# Mutating a nanobody against a winged helix-turn-helix protein

An arginine sits on a strand of this target, a winged helix-turn-helix domain-containing protein from Xanthomonadaceae, where the starting nanobody met both its side chain and its backbone. All structures and binding outcomes here were predicted by computer, not measured.

Target: MPRKHQTEKLLTALRQRPMTAAEIWRELSIARASARVYDLRAAGYDIRSQEITVRNQDGEPCRVARYSLGSAQQSLIPSHPGRGVITQ

Starting nanobody: EVQLQASGGGLVQAGGSLRLSCAASGRTFSNYPMAWFRQAPGKEREFVTAIATNKVDTSYTDSVKGRFTISRDNAKNTVYLEMNSLKPEDTAVYYCATIRYVDGYFIVDSDGLQYWGQGTQVTVSS

The two are predicted to dock like this:
Amino acid sequence: MPRKHQTEKLLTALRQRPMTAAEIWRELSIARASARVYDLRAAGYDIRSQEITVRNQDGEPCRVARYSLGSAQQSLIPSHPGRGVITQ
Amino acid sequence: EVQLQASGGGLVQAGGSLRLSCAASGRTFSNYPMAWFRQAPGKEREFVTAIATNKVDTSYTDSVKGRFTISRDNAKNTVYLEMNSLKPEDTAVYYCATIRYVDGYFIVDSDGLQYWGQGTQVTVSS
């Protein structure tokens, strides 16, 4: 898949929801999520990275990057440090 | 659109048992992995347990292993949490939510969850 096509595919998906690298790999067939995120940032898009915790079947936590577009409206904005605040 | 309603909470003595239910309405429930989270007063919301759509792949936080069991009935659009050997530190509001499950990992970041139910209060007295 051409690099420009992958970048466009990733942007389209991130307009809908945040995605981890594993989701980007499995759902979009994009193996190098961080490289495509760099390309989007270089093109002027506000792509945010957040470390989140995932859990394996043994209950063990692991930290992974989740990418989002800065104006993603369908993510409920969490209670942040200090908690419970919903951002529109 | 998915609507989630958690129920079954209450006041129980330490060592007791409760069964929580989370009923989903609207869209196809069987397409969503599900999780339970809890939030105690003055604490951050924390992950408790999760179950995949296959009803077999699960995850439990260490503090509840062996005491809590998650299950699901896709025909009834319901997820259950059986809680045994309850302790005062289990006191919290319990929430159910849809999550994602990819390659053996549950994506359990409660701050980014798309479908999020009202909680049910569990109070465990000494």

Numbering runs sequentially along each chain, without an antibody scheme. That arginine, target Arg55, lay against binder Phe47 and Val108 and shared a backbone hydrogen bond with binder Phe106. The nanobody's CDR3 loop also reached a target helix bearing Glu23, Arg26 and Glu27, while CDR2 met target Asn56 and Gln57. Each design was built on the current lead, initially this nanobody, and compared with it.

## R100Y + F106D

With R100Y + F106D in place, predicted binding was far worse than the current lead's. Binder Arg100 had formed salt bridges with target Glu23 and Glu27, which tyrosine cannot do, and Phe106 had paired with the backbone of target Arg55. No reliable pose emerged, so neither mutation could be singled out.

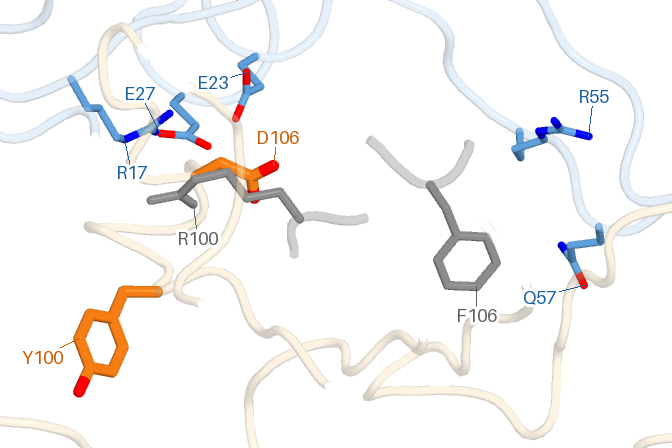
R100Y + F106D overlaid on the earlier pose near target Glu23, Glu27 and Arg55, with old side chains gray, new ones orange and target residues blue. Throughout, dashed lines are the polar contacts of just the one model drawn; the text goes by what most predictions agree on, which may be fewer bonds.

## D57N + R100M + F106R

Against the target, D57N + R100M + F106R performed far worse in the model. Methionine kept much of Arg100's length but removed the charge facing the helix glutamates. Binder positions 57, beside target Gln57, and 106 changed too, and the uncertain pose left the cause open.

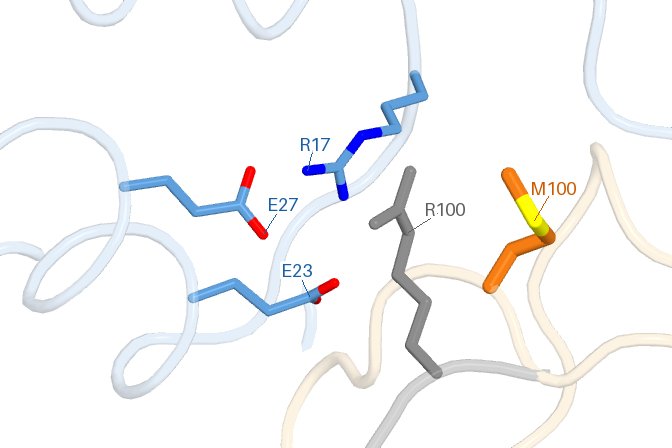
R100M overlaid on the earlier pose near target Arg17, Glu23 and Glu27.

## P33D + Y105F

P33D + Y105F was modeled next, and it appeared to enhance binding, becoming the current lead. Binder position 33, in CDR1, made no steady contact before or after. Phe105 rested on target Val54 and Asn56 as tyrosine had, so that packing needed no hydroxyl. The pose shifted, adding packing of binder Tyr101 on target Gln57 and binder Val102 on target Arg26. Either mutation could have caused this.

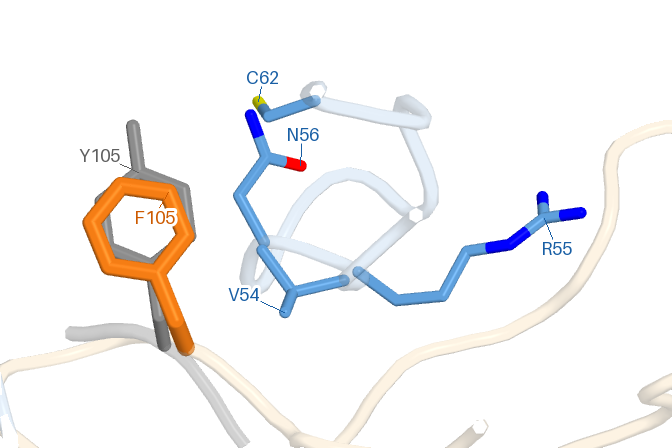
Y105F beside target Val54, Arg55 and Asn56.

## S59Y + Y101L + Y115F

With S59Y + Y101L + Y115F, the target was predicted to be engaged far less well, and no dependable pose formed. Binder Ser59 had hydrogen-bonded to the backbone of target Asn56, and Tyr101 to target Gln57. Tyrosine may have crowded the first site, and leucine's side chain cannot bond at the second. Binder Tyr115 had only grazed target His80.

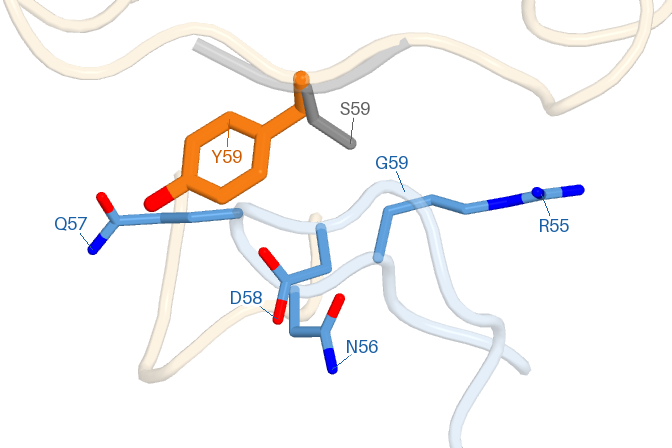
S59Y overlaid on the earlier pose near target Asn56 and Gln57.

## V108P + L113Y + Y115L

The V108P + L113Y + Y115L form fared far worse than the current lead in prediction, without a trustworthy pose. Binder Val108 had rested on target Arg55, and Leu113 on target His80. Proline lacks a backbone NH and restricts the chain, which may suit a segment running beside a strand poorly.

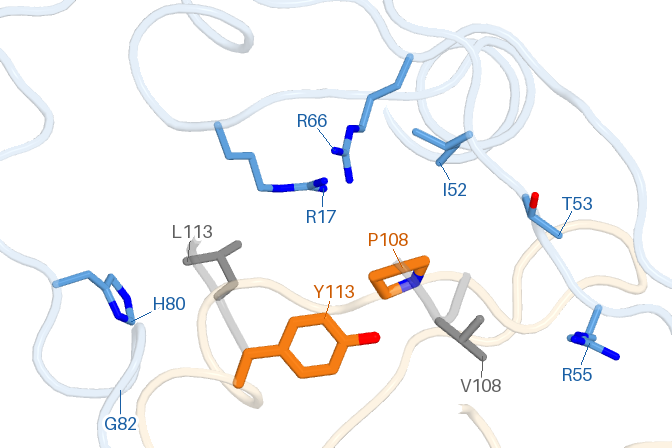
V108P and L113Y overlaid on the earlier pose near target Thr53, Arg55 and His80.

## V108T + D111S + G112V

Modeling V108T + D111S + G112V indicated enhanced binding, and this design became the current lead. Binder Thr108 kept valine's branched shape and its packing on target Arg55, while adding hydrogen bonds to the backbone of target Thr53. Ser111 traded a salt bridge with target Arg66 for a hydrogen bond to target Gln50. Val112 supplied a nonpolar side chain against target Ile52 and Arg66.

Binder Asp109 also settled against target Thr53, although binder Tyr101 and Ile107 lost some packing. A closer fit along the strand plausibly explained the gain, but no mutation was tested alone.

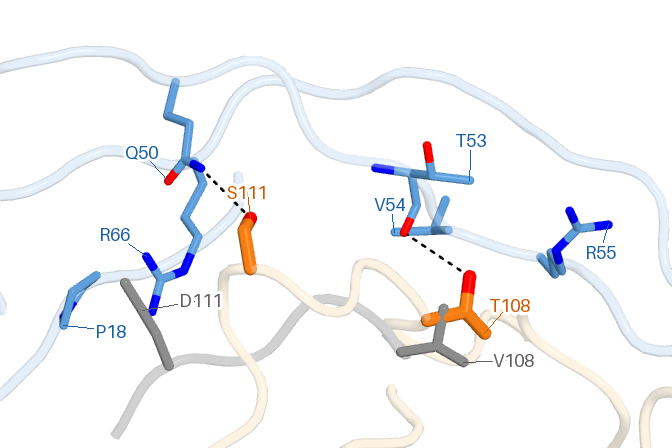
V108T and D111S beside target Gln50, Thr53, Arg55 and Arg66.

## F106Y + D109Q + L113T

With F106Y + D109Q + L113T in place, computed binding fell far below the current lead's, and the pose was unresolved. Binder Asp109 had hydrogen-bonded to target Thr53 and formed a salt bridge with target Arg63, so a longer, neutral glutamine may have fitted poorly. Binder Phe106, paired with target Arg55, also changed, while Leu113 had no steady contact to lose.

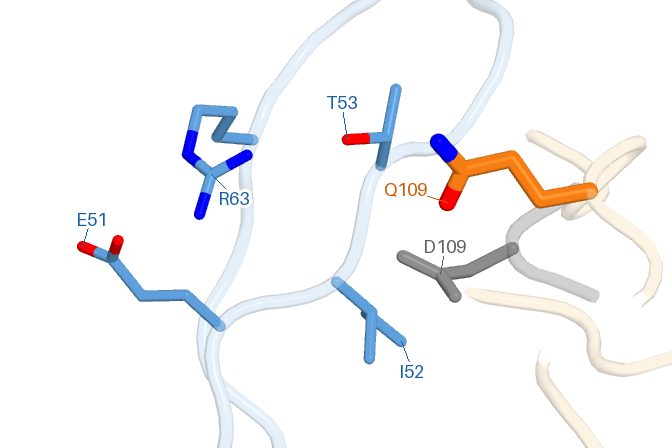
D109Q beside target Ile52, Thr53 and Arg63.

## D103G + F105Y + S110P

Against the target, D103G + F105Y + S110P performed on a par with the current lead in the model and was not kept. Binder Gly103 gave up the salt bridge to target Arg26, Tyr105 packed as phenylalanine had, and position 110 stayed clear of the target. The bridge therefore seemed dispensable, unless another mutation compensated.

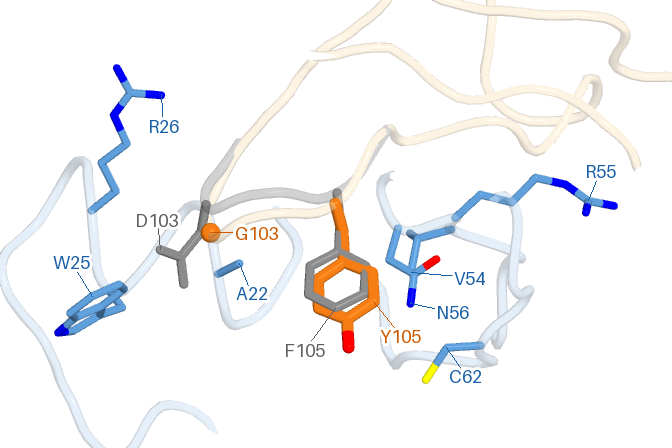
D103G and F105Y beside target Arg26, Val54 and Asn56.

## V102Q + G104Y + F105W

V102Q + G104Y + F105W appeared in the model to impair binding severely. Binder Val102 had nestled against target Ala22, Glu23 and Arg26, while Gly104 skimmed and Phe105 covered the stretch around target Arg55. Each replacement was larger, suggesting crowding, though no credible pose was available to confirm it.

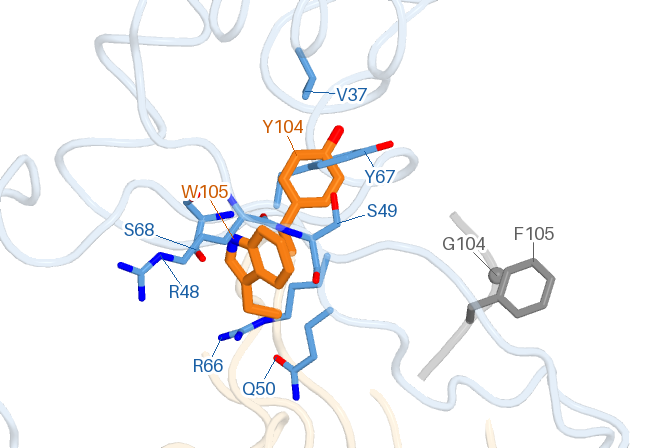
G104Y and F105W overlaid on the earlier pose, with target Arg48, Gln50 and Arg66 among the residues drawn.

## S59N + D103E + Q114S

With S59N + D103E + Q114S, predicted engagement was far poorer than the current lead's. Binder Asn59 kept the bond to target Asn56 and reached Arg55, but Glu103 lost the salt bridge to target Arg26. Position 114 had no steady contact. Binder Gly104 gained a backbone bond to target Gln57, yet binder Asp57, Lys65 and Tyr101 lost contacts with the target's Gln57–Asp58 loop. Those losses may have outweighed the gains.

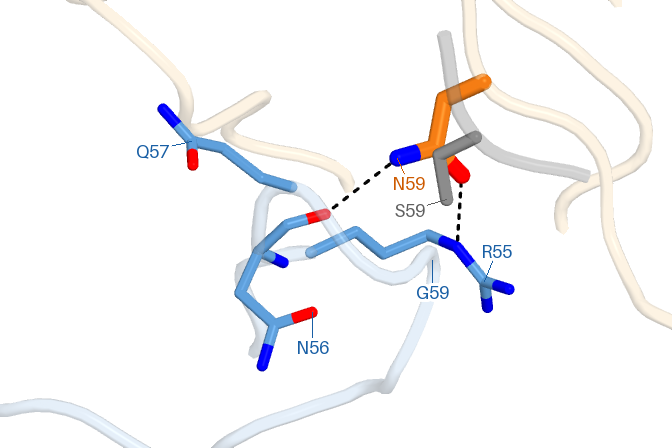
S59N beside target Arg55, Asn56 and Gln57.

## D57Q + F106L + D109N

The D57Q + F106L + D109N form performed far worse in prediction and found no convincing pose. Asparagine preserved binder Asp109's size but removed the charge paired with target Arg63. That loss was a plausible cause, as were the changes at binder 57 and 106, beside target Gln57 and Arg55 respectively.

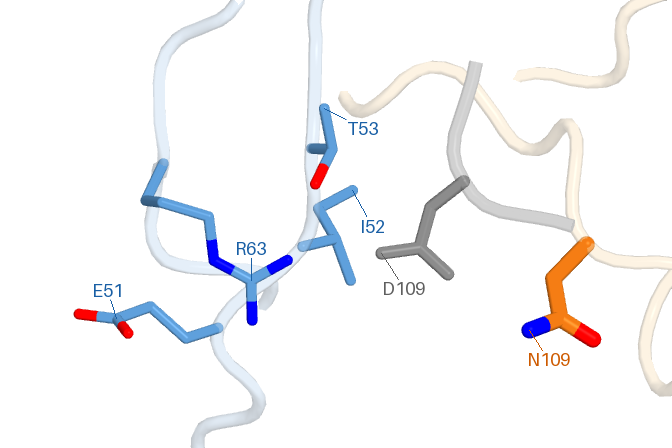
D109N overlaid on the earlier pose near target Thr53 and Arg63.

## D57N + T108G + Y115T

When D57N + T108G + Y115T was modeled, binding appeared greatly impaired and the pose was unreliable. Glycine removed binder Thr108's packing surface for target Arg55 and may have loosened the backbone paired with target Thr53. Binder Asp57 had touched target Gln57, whereas Tyr115 had no steady partner.

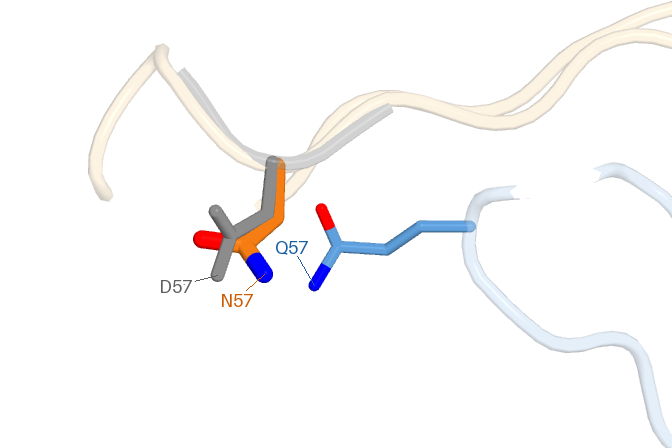
D57N overlaid on the earlier pose beside target Gln57.

## D57Y + R100F + F105L

With D57Y + R100F + F105L in place, the target was predicted to be held far more weakly, in no well-defined pose. Binder position 100 again lost the charge facing target Glu23 and Glu27. Leu105 also removed the ring covering target Val54 through Asn56, and Tyr57 added bulk where aspartate had met target Gln57.

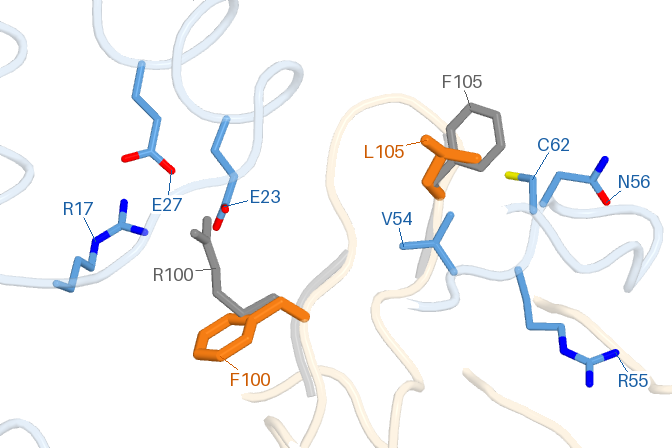
R100F and F105L near target Glu23, Glu27, Val54 and Asn56.

## D57T + S110P + L113I

Against the target, D57T + S110P + L113I performed better in the model and became the current lead. Binder Thr57, small and neutral, still packed on target Gln57. Nearby, binder Ser59 gained packing on that glutamine and a hydrogen bond to the backbone of target Gly59. Pro110 and Ile113 made no steady contacts. A snugger CDR2 fit was a reasonable explanation, though those mutations could have helped by shaping CDR3.

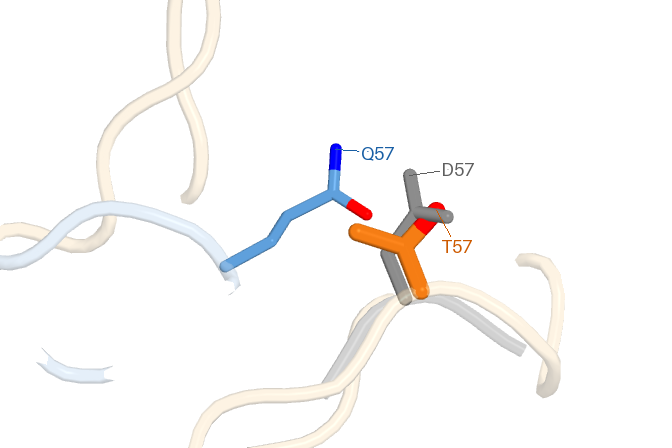
D57T beside target Gln57.

## S59A + V102F + D103E

S59A + V102F + D103E was modeled, and it appeared to impair binding. Without a hydroxyl, binder Ala59 lost the hydrogen bonds to target Asn56 and Gly59, and binder Phe105 also slipped off target Arg55. Phe102 extended its packing to target Glu27, and Glu103 kept the bridge to target Arg26, but these apparently did not compensate.

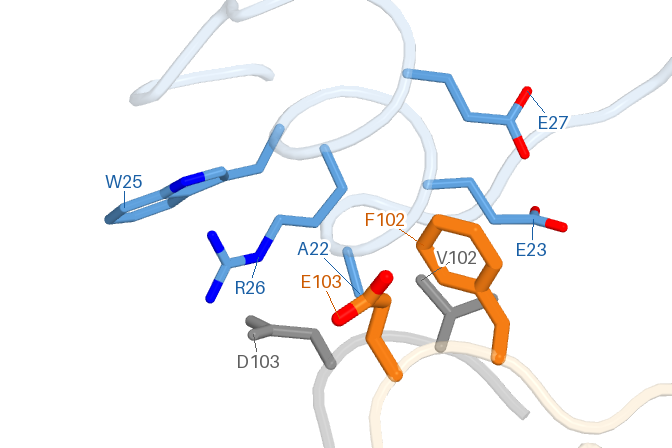
V102F and D103E beside target Glu23, Arg26 and Glu27.

## T58S + D103E + I107M

With T58S + D103E + I107M, predicted engagement was far worse than the current lead's, and the nanobody shifted. Binder Ile107 had bridged target Glu23 and Val54, whereas Met107 lay on target Trp25 and Ala31. Glu103 left target Arg26 for Ser49, and binder 58 only brushed the target in either pose. Isoleucine's branched shape may have helped hold the original position.

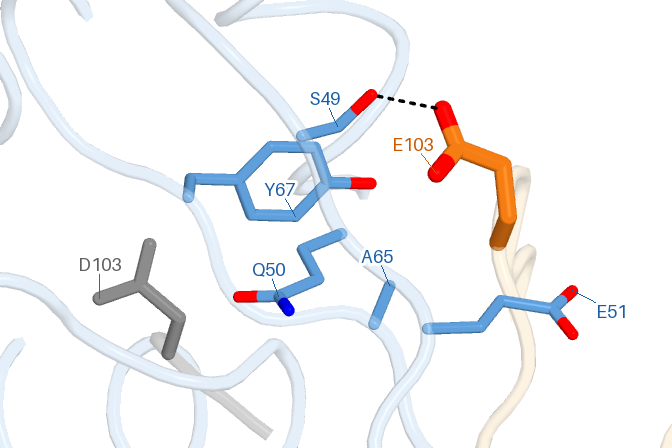
D103E near target Ser49 and Gln50, with the old binder overlaid on the new pose.

## S59Y + R100K + Y101F

The S59Y + R100K + Y101F form was computed to perform far worse, with no secure pose. Binder Lys100 kept a positive charge but lacked arginine's broad hydrogen-bonding tip for the target glutamates. Phe101 lost the hydroxyl available to target Gln57, and Tyr59 replaced a small, well-connected serine, so lysine could not be judged alone.

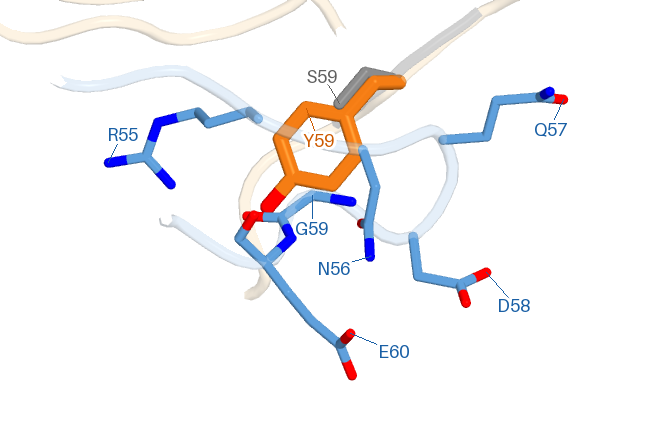
S59Y overlaid on the earlier pose near target Asn56, Gln57 and Gly59.

## The final lead

The best design carried P33D + D57T + Y105F + V108T + S110P + D111S + G112V + L113I. Its predicted binding was far better than the starting nanobody's, with moderate confidence in the interface.

Final sequence: EVQLQASGGGLVQAGGSLRLSCAASGRTFSNYDMAWFRQAPGKEREFVTAIATNKVTTSYTDSVKGRFTISRDNAKNTVYLEMNSLKPEDTAVYYCATIRYVDGFFITDPSVIQYWGQGTQVTVSS

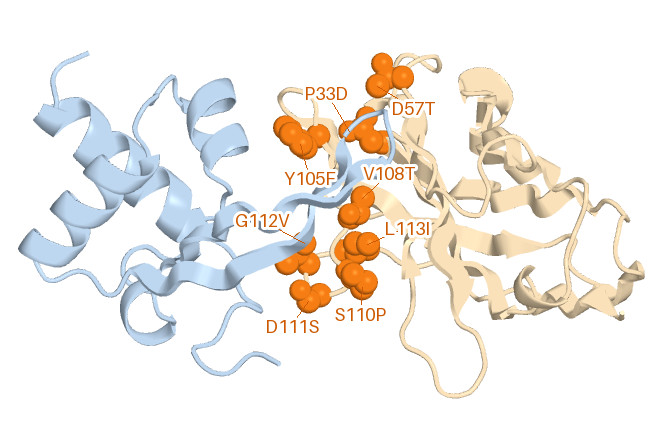
The final complex, with the target pale blue, the binder pale orange and mutated side chains as orange spheres.

## What this target wants

Because mutations came in groups, individual preferences remained inferences. The predictions favored a CDR3 lying along the target strand, with binder Phe106, Thr108 and Asp109 pairing with the backbone at target Arg55 and Thr53. They favored phenylalanine or tyrosine at binder 105, branched side chains at 107, 108 and 112, a negative charge at 109 facing target Arg63, and serine at 111 facing target Gln50.

At the target helix, the favored binder residues were Arg100 opposite Glu23 and Glu27, with compact Val102 alongside. Around target Gln57, they were small Thr57 and Ser59, together with hydrogen-bonding Tyr101.

The predictions disfavored every design that replaced binder Ser59, Arg100, Tyr101, Phe106 or Asp109, put proline or glycine at 108, added bulk at 102 or 104, or lengthened Asp103 to glutamate. They favored keeping the hydrogen bonds to the target's backbone and building a closer fit around them.